A leucine ringed by charged side chains lies at the centre of a helical site on the target, a phage protein from bacteria. Against this site sits a 67-residue minibinder of two helices joined by a loop. All structures and outcomes described here are computational predictions, and none has been tested experimentally.

The target sequence is: MELHELVIEMKLLERRLTLYEEKYGILSEDFYEALMAGKLSRFDEYDETRTDFTRWKGIYETWKRRKKEYDQKLKQQEITEVLRFQPAY

The binder starts as: PPPLSPSVLLSIYLEILKEVMSVNNRLNKELEEEQGGPLDEEDQEEWKKQAVELAEEIFLDFVKAQQ

Folding the sequences together gives this model.
């Protein structure tokens, strides 16, 4: 199911975001806000943070796109039609 | 109802794993396109590990729902 696939995608992205959040001690939303405001540019001189921050940004932006898709699909469908449920016999 | 046999449970687990790994591979390709190059081998291994753990979590939730 397409909505089910989005849930899996978002869960994988959230697990990846958690790795960065644990490494750097800040939640992804706050990291992204600071990054886009230009507050983190001094970390560009370090290979590790430059690489990590670029990847973290990309993962978070992908998560936002999937969240938007999820919200749009849920608006278009009733949750009773998209819930995955298999009754016991 | 009778409990699912070990062979049926294995089949269900493998289908879940196949789906989650397919999604993981698709996400990795999207991220490689955005960064303009292949992902680090250490990152790929970690993300594979995370995908396997998710598949196991989904499978265990399914098993609990059958009780």
């Amino acid at each position: 199911m397409e909505l089910h696939e989005l849930v899996i995608e978002m869960k994988l992205l959230e697990r990846r975001l958690t790795l960065y959040e644990e490494k750097y001690g800040i939640l992804s939303e706050d990291f992204y806000e600071a990054l886009m405001a230009g507050k983190l540019s001094r970390f560009d001189e370090y290979d590790e943070t430059r690489t990590d921050f670029t990847r973290w940004k990309g993962i978070y932006e992908t998560w936002k796109r999937r969240k938007k898709e999820y919200d749009q699909k849920l608006k278009q469908q009733e949750i009773t039609e998209v819930l995955r449920f298999q009754p016991a016999y | 109802p009778p409990p699912l046999s070990p062979s049926v449970l294995l089949s269900i687990y493998l289908e879940i794993l196949k789906e989650v790994m397919s999604v993981n591979n698709r996400l990795n390709k999207e991220l490689e396109e955005e960064q303009g190059g292949p992902l680090d081998e250490e990152d790929q291994e970690e993300w594979k590990k995370q995908a396997v753990e998710l598949a196991e979590e989904i499978f265990l939730d399914f098993v609990k729902a059958q009780q």

The central leucine, target Leu12, meets binder Val20, Val23 and Leu27 from the first helix and Leu54 from the second. Around it, acidic binder residues pair with target Arg15, Arg55, Arg65 and Arg66. Every mutation below is in the binder, and each variant is compared with the parent sequence, the best design up to that point.

The first variant combines Glu34Ala and Trp47Asn. Glu34, in the first helix, forms a salt bridge with target Arg65, while Trp47, in the second, rests against target Arg16 and Leu19. The variant scores level with the parent sequence and is set aside. Ala34 has no stable partner and Asn47 keeps only Arg16, suggesting that neither original side chain is essential.

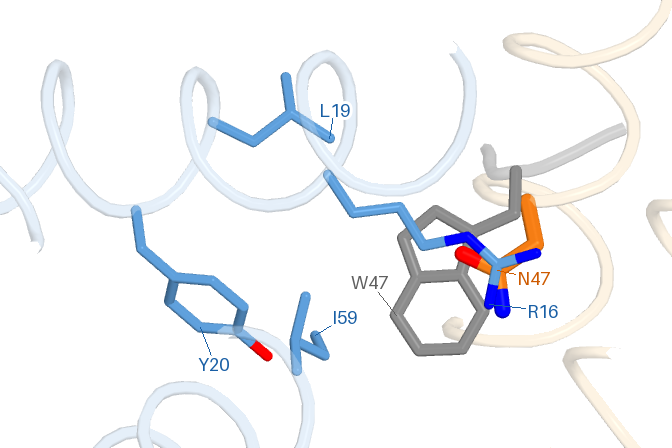
Trp47Asn beside target Arg16, Leu19, Tyr20 and Ile59, with the old side chain in gray, the new one in orange and target residues in blue. Dashes in these pictures mark polar contacts in a single prediction; the text follows the consensus of the predictions, so the two can differ.

Ser22Arg replaces a first-helix serine that makes no lasting contact with the target. Predicted affinity is essentially unchanged, so the serine stays. The arginine does form a salt bridge with target Glu5, but an exposed ion pair may gain little over the same charges in water.

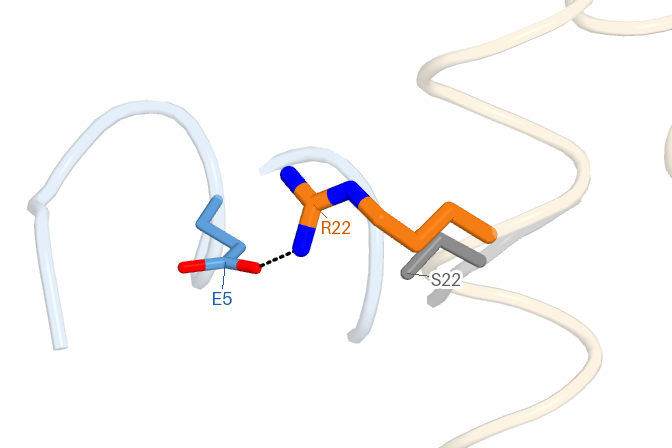
Ser22Arg with target Glu5.

In the loop, Leu39Tyr alters another residue without a steady partner. This mutation is expected to enhance affinity and enters the parent sequence. Tyr39 lies against target Arg55, and binder Leu31 and Glu34 both gain contact with target Thr62. An aromatic ring offers a broad surface to arginine, which plausibly helps seat this end of the binder.

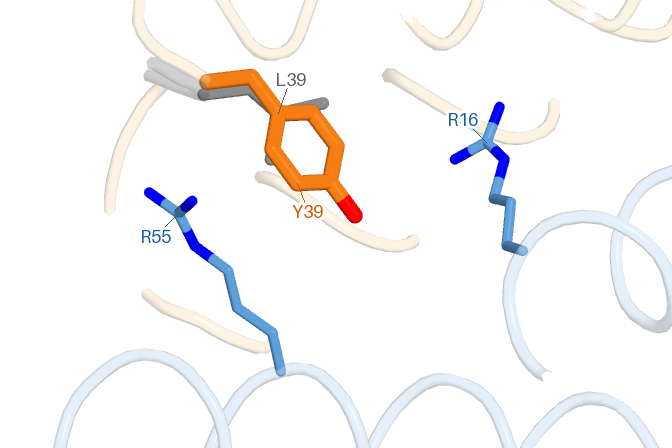
Leu39Tyr with target Arg16 and Arg55.

Arg26Ala shortens a first-helix side chain that, in the current parent sequence, only grazes target Glu5. The model finds no clear difference, and Arg26 is retained. Ala26 has no stable contact, so the arginine seems to contribute little here.

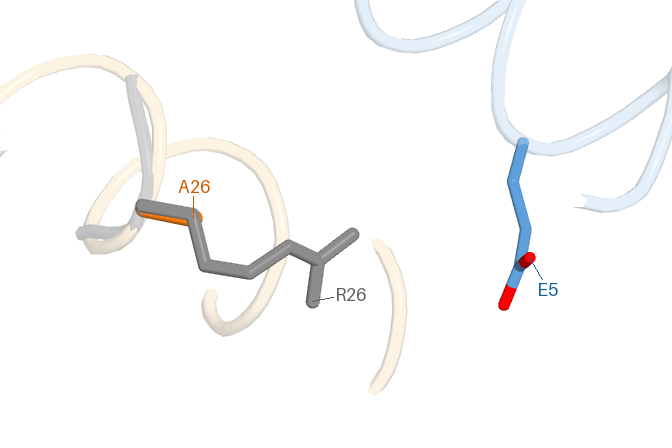
Arg26Ala with target Glu5.

The next variant pairs Leu31Phe with Gln50Lys. Leu31, in the first helix, sits against target Ile59 and Thr62, and Gln50, in the second, against target Arg15 and Leu19. The pair scores below the parent sequence and is dropped. Both new residues keep those partners, and Phe31 adds target Leu13, but binder Glu34 loses its hydrogen bond to Thr62 and binder Trp47 leaves Leu19. The ring may crowd its neighbours, or the lysine may be unfavorable beside Arg15.

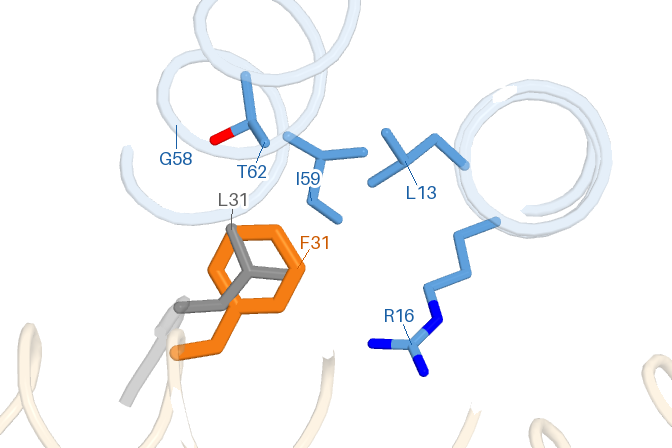
Leu31Phe among target Leu13, Arg16, Gly58, Ile59 and Thr62.

Glu34Gln removes the charge from a residue bonded to target Thr62 and Arg65, and the accompanying Phe62Leu changes a second-helix residue with no regular target contact. Binding is about as likely as before, by the model, and neither is kept. Gln34 gives up the salt bridge but holds Thr62 and meets target Gly58, while binder Leu62 reaches target Phe85. The charge at position 34 again appears dispensable.

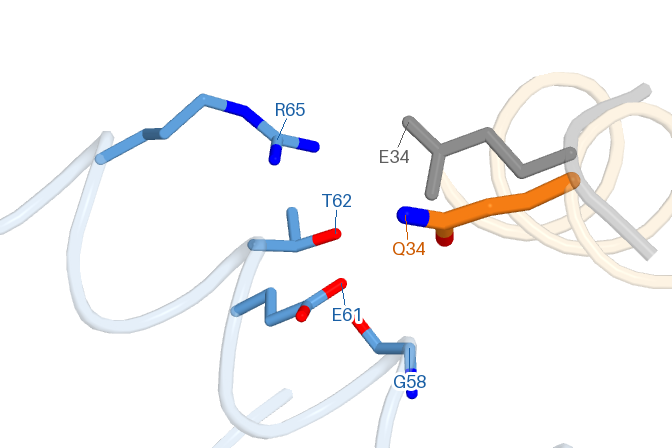
Glu34Gln with target Gly58, Glu61, Thr62 and Arg65.

Leu31Ile, Glu34Asn, Ala51Ser and Glu53Tyr are made together. Leu31 contacts target Ile59 and Thr62, and Glu34 target Thr62 and Arg65; on the second helix, Ala51 and Glu53 merely brush target Leu12 and Arg15, respectively. The set is expected to reduce affinity and is discarded. All four new residues touch the target only faintly. Looser contact at positions 31 and 34 is a likely cause, although no mutation is tested separately.

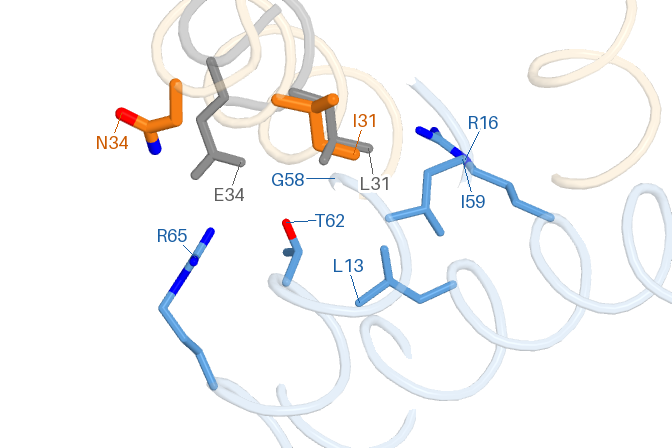
Leu31Ile and Glu34Asn with target residues including Ile59, Thr62 and Arg65.

Ala51His puts a ring in place of the methyl group at the edge of target Leu12. By the model, this variant is less likely to bind, so the alanine remains. His51 comes no more firmly against Leu12, while binder Val23 loses that leucine and binder Gln50 loses target Leu19. Despite some new contacts elsewhere, a bulky polar residue here probably disturbs the central packing.

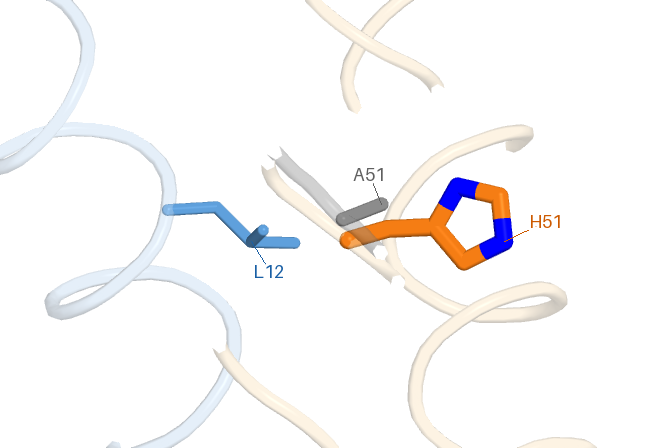
Ala51His beside target Leu12.

Two first-helix mutations follow, Val23Ile and Glu34Val. Val23 lies against target Ile8, Glu9 and Leu12, and Glu34 still bonds to target Thr62 and Arg65. The variant scores above the parent sequence and replaces it. Ile23 keeps the valine's partners and extends to target Glu5, while Val34 trades polar bonds for contact with target Gly58. Better nonpolar fit at either position could account for the gain.

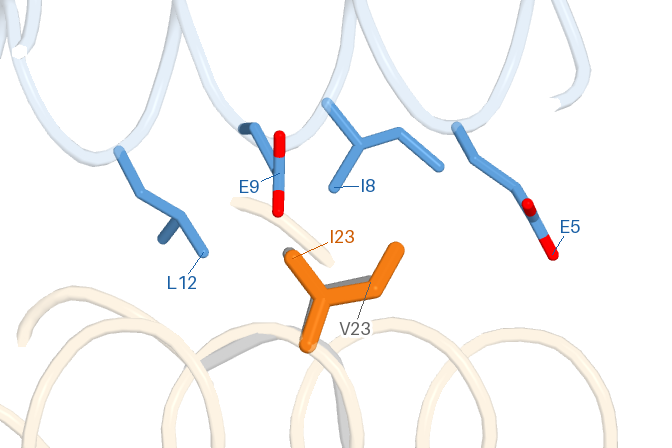
Val23Ile with target Glu5, Ile8, Glu9 and Leu12.

Another variant carries Leu27Lys, Glu46Asp, Leu54Tyr and Glu57Lys. Leu27 covers target Glu9, Leu12 and Leu13. On the second helix, Glu46 skims target Leu19, Leu54 meets target Lys11 and Leu12, and Glu57 pairs with target Arg15. These mutations are expected to reduce affinity sharply and are rejected. Lys27 keeps the leucine's neighbours, Asp46 remains marginal, Tyr54 spreads to target Ile8 and Arg15, and Lys57 loses the salt bridge. Placing a charge against leucines and reversing another beside arginine are both plausible costs.

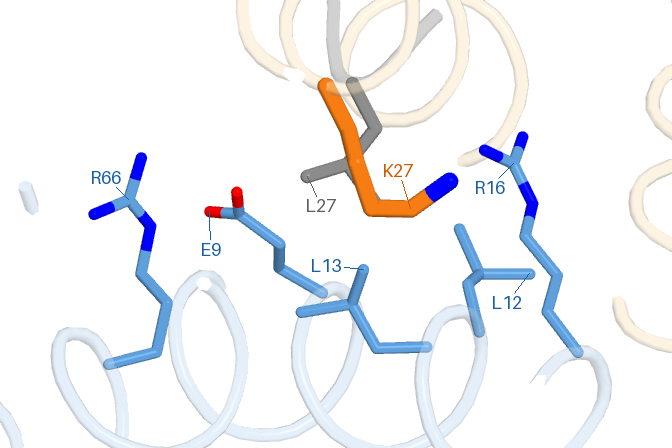
Leu27Lys among target Glu9, Leu12, Leu13, Arg16 and Arg66.

Gly37Met adds a side chain to a loop position with no stable contact, and Asp43Glu lengthens the second-helix acid paired with target Arg55. The model rates this variant more likely to bind, and both mutations are carried forward. Met37 lies across target Thr54 and Arg55, Glu43 adds packing to its salt bridge, and binder Gln35 hydrogen bonds to the Arg55 backbone. Together they seem to enclose the arginine more fully.

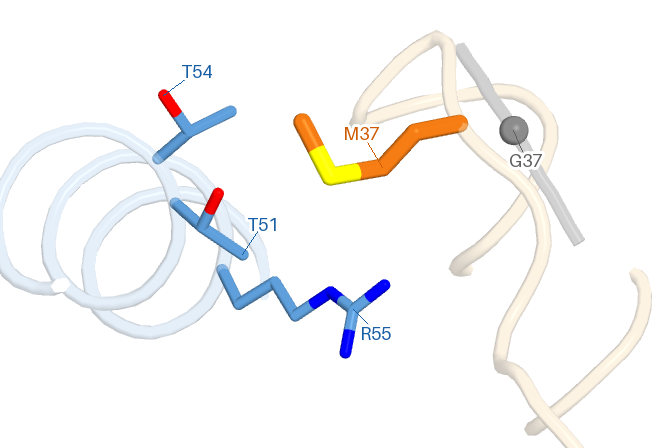
Gly37Met with target Thr51, Thr54 and Arg55.

Asn28Asp and Gln50Leu each replace an amide. Asn28, in the first helix, hydrogen bonds to target Arg16, while Gln50 now bonds to target Arg15 and touches Leu19. No real change in affinity is expected, and the parent sequence stands. Asp28 forms a salt bridge with Arg16, and Leu50 nestles against Arg15, Arg16 and Leu19. These contacts look favorable and do not explain the flat result.

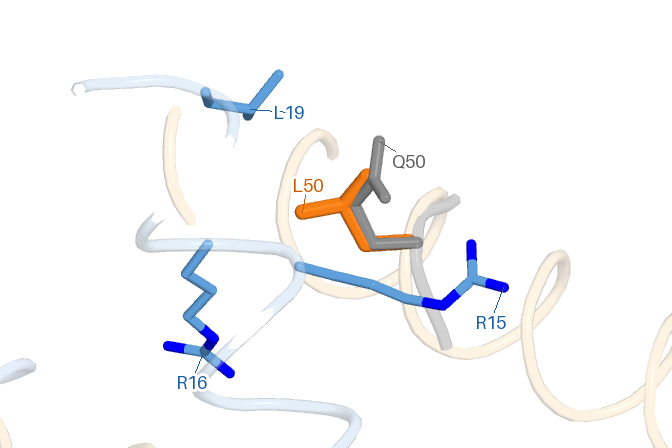
Gln50Leu with target Arg15, Arg16 and Leu19.

Trp47Asn and Gln50Leu return alongside Ile58Met and Gln66His, all in the second helix. Trp47 contacts target Arg16 and Leu19, and Gln50 target Arg15 and Leu19; Ile58 scarcely reaches target Ile8, and Gln66 has no steady partner. The combination is expected to enhance affinity and becomes the parent sequence. Asn47 retains Arg16, Leu50 spans both arginines and Leu19, Met58 settles onto Ile8, and His66 stays unengaged. Since the first two mutations brought no gain in earlier pairings, Met58 is an attractive explanation, but Leu50 may also complement the smaller Asn47.

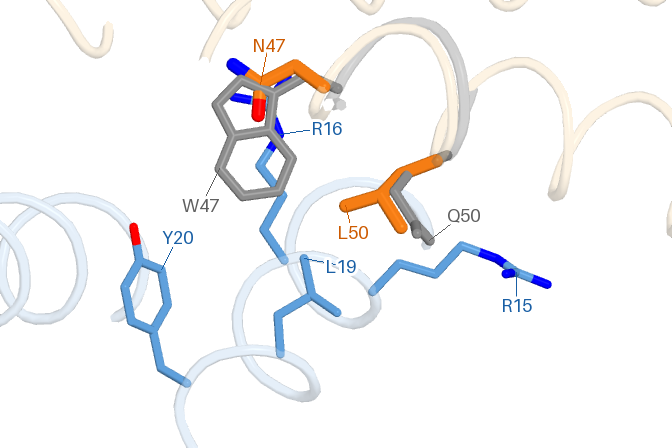
Gln50Leu and Trp47Asn with target Arg15, Arg16, Leu19 and Tyr20.

Along the first helix, Glu19Gln, Leu27Phe, Glu30Lys and Leu31Ile are introduced at once. Glu19 hydrogen bonds to target His4 and touches Ile8, close to the like charge of target Glu5. Leu27 covers target Glu9, Leu12 and Leu13, Glu30 bridges target Arg65 and Arg66, and Leu31 meets target Ile59 and Thr62. The variant scores far below the parent sequence and is abandoned. Gln19 keeps His4 and Ile8, but Phe27 exchanges Leu12 for target Arg16, Lys30 faces the positive Arg66, and Ile31 makes only glancing contact. Repulsion and poorer packing probably compound each other.

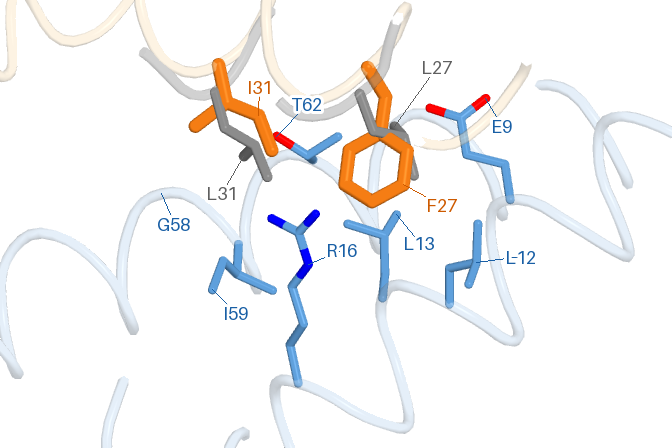
Leu27Phe and Leu31Ile with target residues including Leu12, Leu13, Arg16, Ile59 and Thr62.

Glu19Arg and Glu30Asp revisit the glutamates that contact target His4 and Ile8, and target Arg65 and Arg66, respectively. The result is on a par with the parent sequence, which is kept. Arg19 has only a slight hold on His4 and Ile8, while Asp30 retains the Arg66 bridge but approaches the negative target Glu9. A new salt bridge from binder Arg26 to target Glu5 may offset these losses.

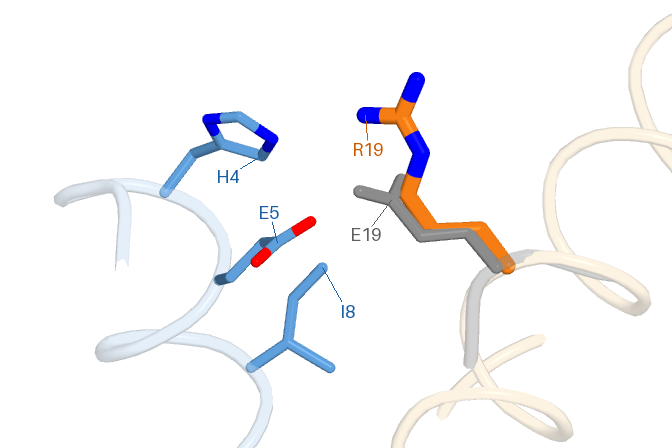
Glu19Arg with target His4, Glu5 and Ile8.

Asn24Glu, Asn28Leu, Leu31Gln and Val34Leu also fall in the first helix. Both asparagines hydrogen bond to target Arg16, Leu31 rests on target Ile59 and Thr62, and Val34 now only skims target Gly58 and Arg65. Binding is less likely, by the model, and the mutations are not adopted. Gln31 hydrogen bonds to Thr62 and the Ile59 backbone, and Leu34 contacts Gly58, but neither Glu24 nor Leu28 holds Arg16. Leaving that arginine without its polar partners may outweigh the new contacts.

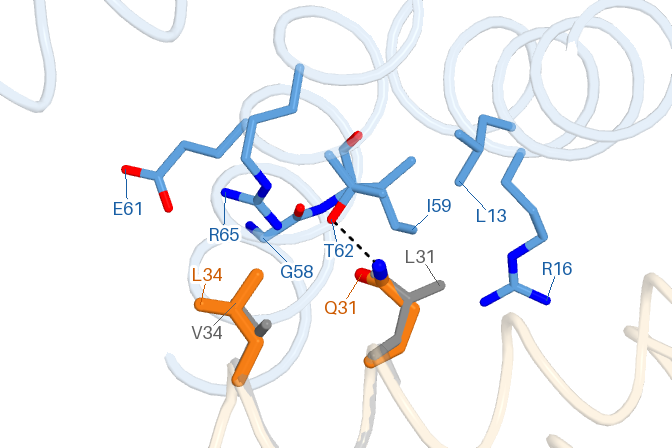
Leu31Gln and Val34Leu with target residues including Gly58, Ile59, Thr62 and Arg65.

The best design overall carries Val23Ile, Glu34Val, Gly37Met, Leu39Tyr, Asp43Glu, Trp47Asn, Gln50Leu, Ile58Met and Gln66His. It scores far above the starting design, and its interface is predicted with confidence.

Its sequence is: PPPLSPSVLLSIYLEILKEVMSINNRLNKELEEVQGMPYDEEEQEENKKLAVELAEEMFLDFVKAHQ

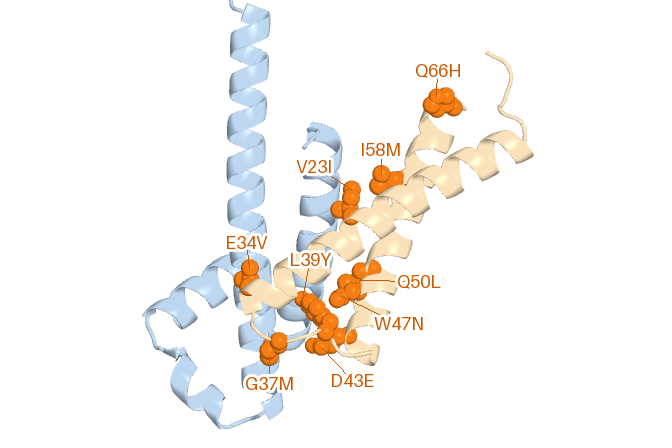
The final complex, with the target in pale blue, the binder in pale orange and side chains that differ from the start as orange spheres.

For this target, the predictions favor a nonpolar, nonaromatic centre, with binder Val20, Ile23, Leu27, Leu54 and Met58 covering the patch formed by target Ile8, Leu12 and Leu13. Binder Leu31 extends the packing to target Ile59 and Thr62, and binder Leu50 to target Leu19. They also favor surrounding target Arg55 with binder Gln35, Met37, Tyr39 and Glu43, of which only the tyrosine shows a benefit in isolation. The other target arginines are best met by acids at binder positions 30, 53 and 57 and by hydrogen bond acceptors at 24 and 28.

Binder positions 19, 22, 26 and 47 appear tolerant, and position 34 needs no charge. Histidine in place of the small Ala51 is disfavored on its own. On the less direct evidence of combined mutations, the predictions also argue against lysine at 27, 30, 50 or 57, aromatic rings at 27 or 54, replacing Leu31, and stripping target Arg16 of its hydrogen bonds.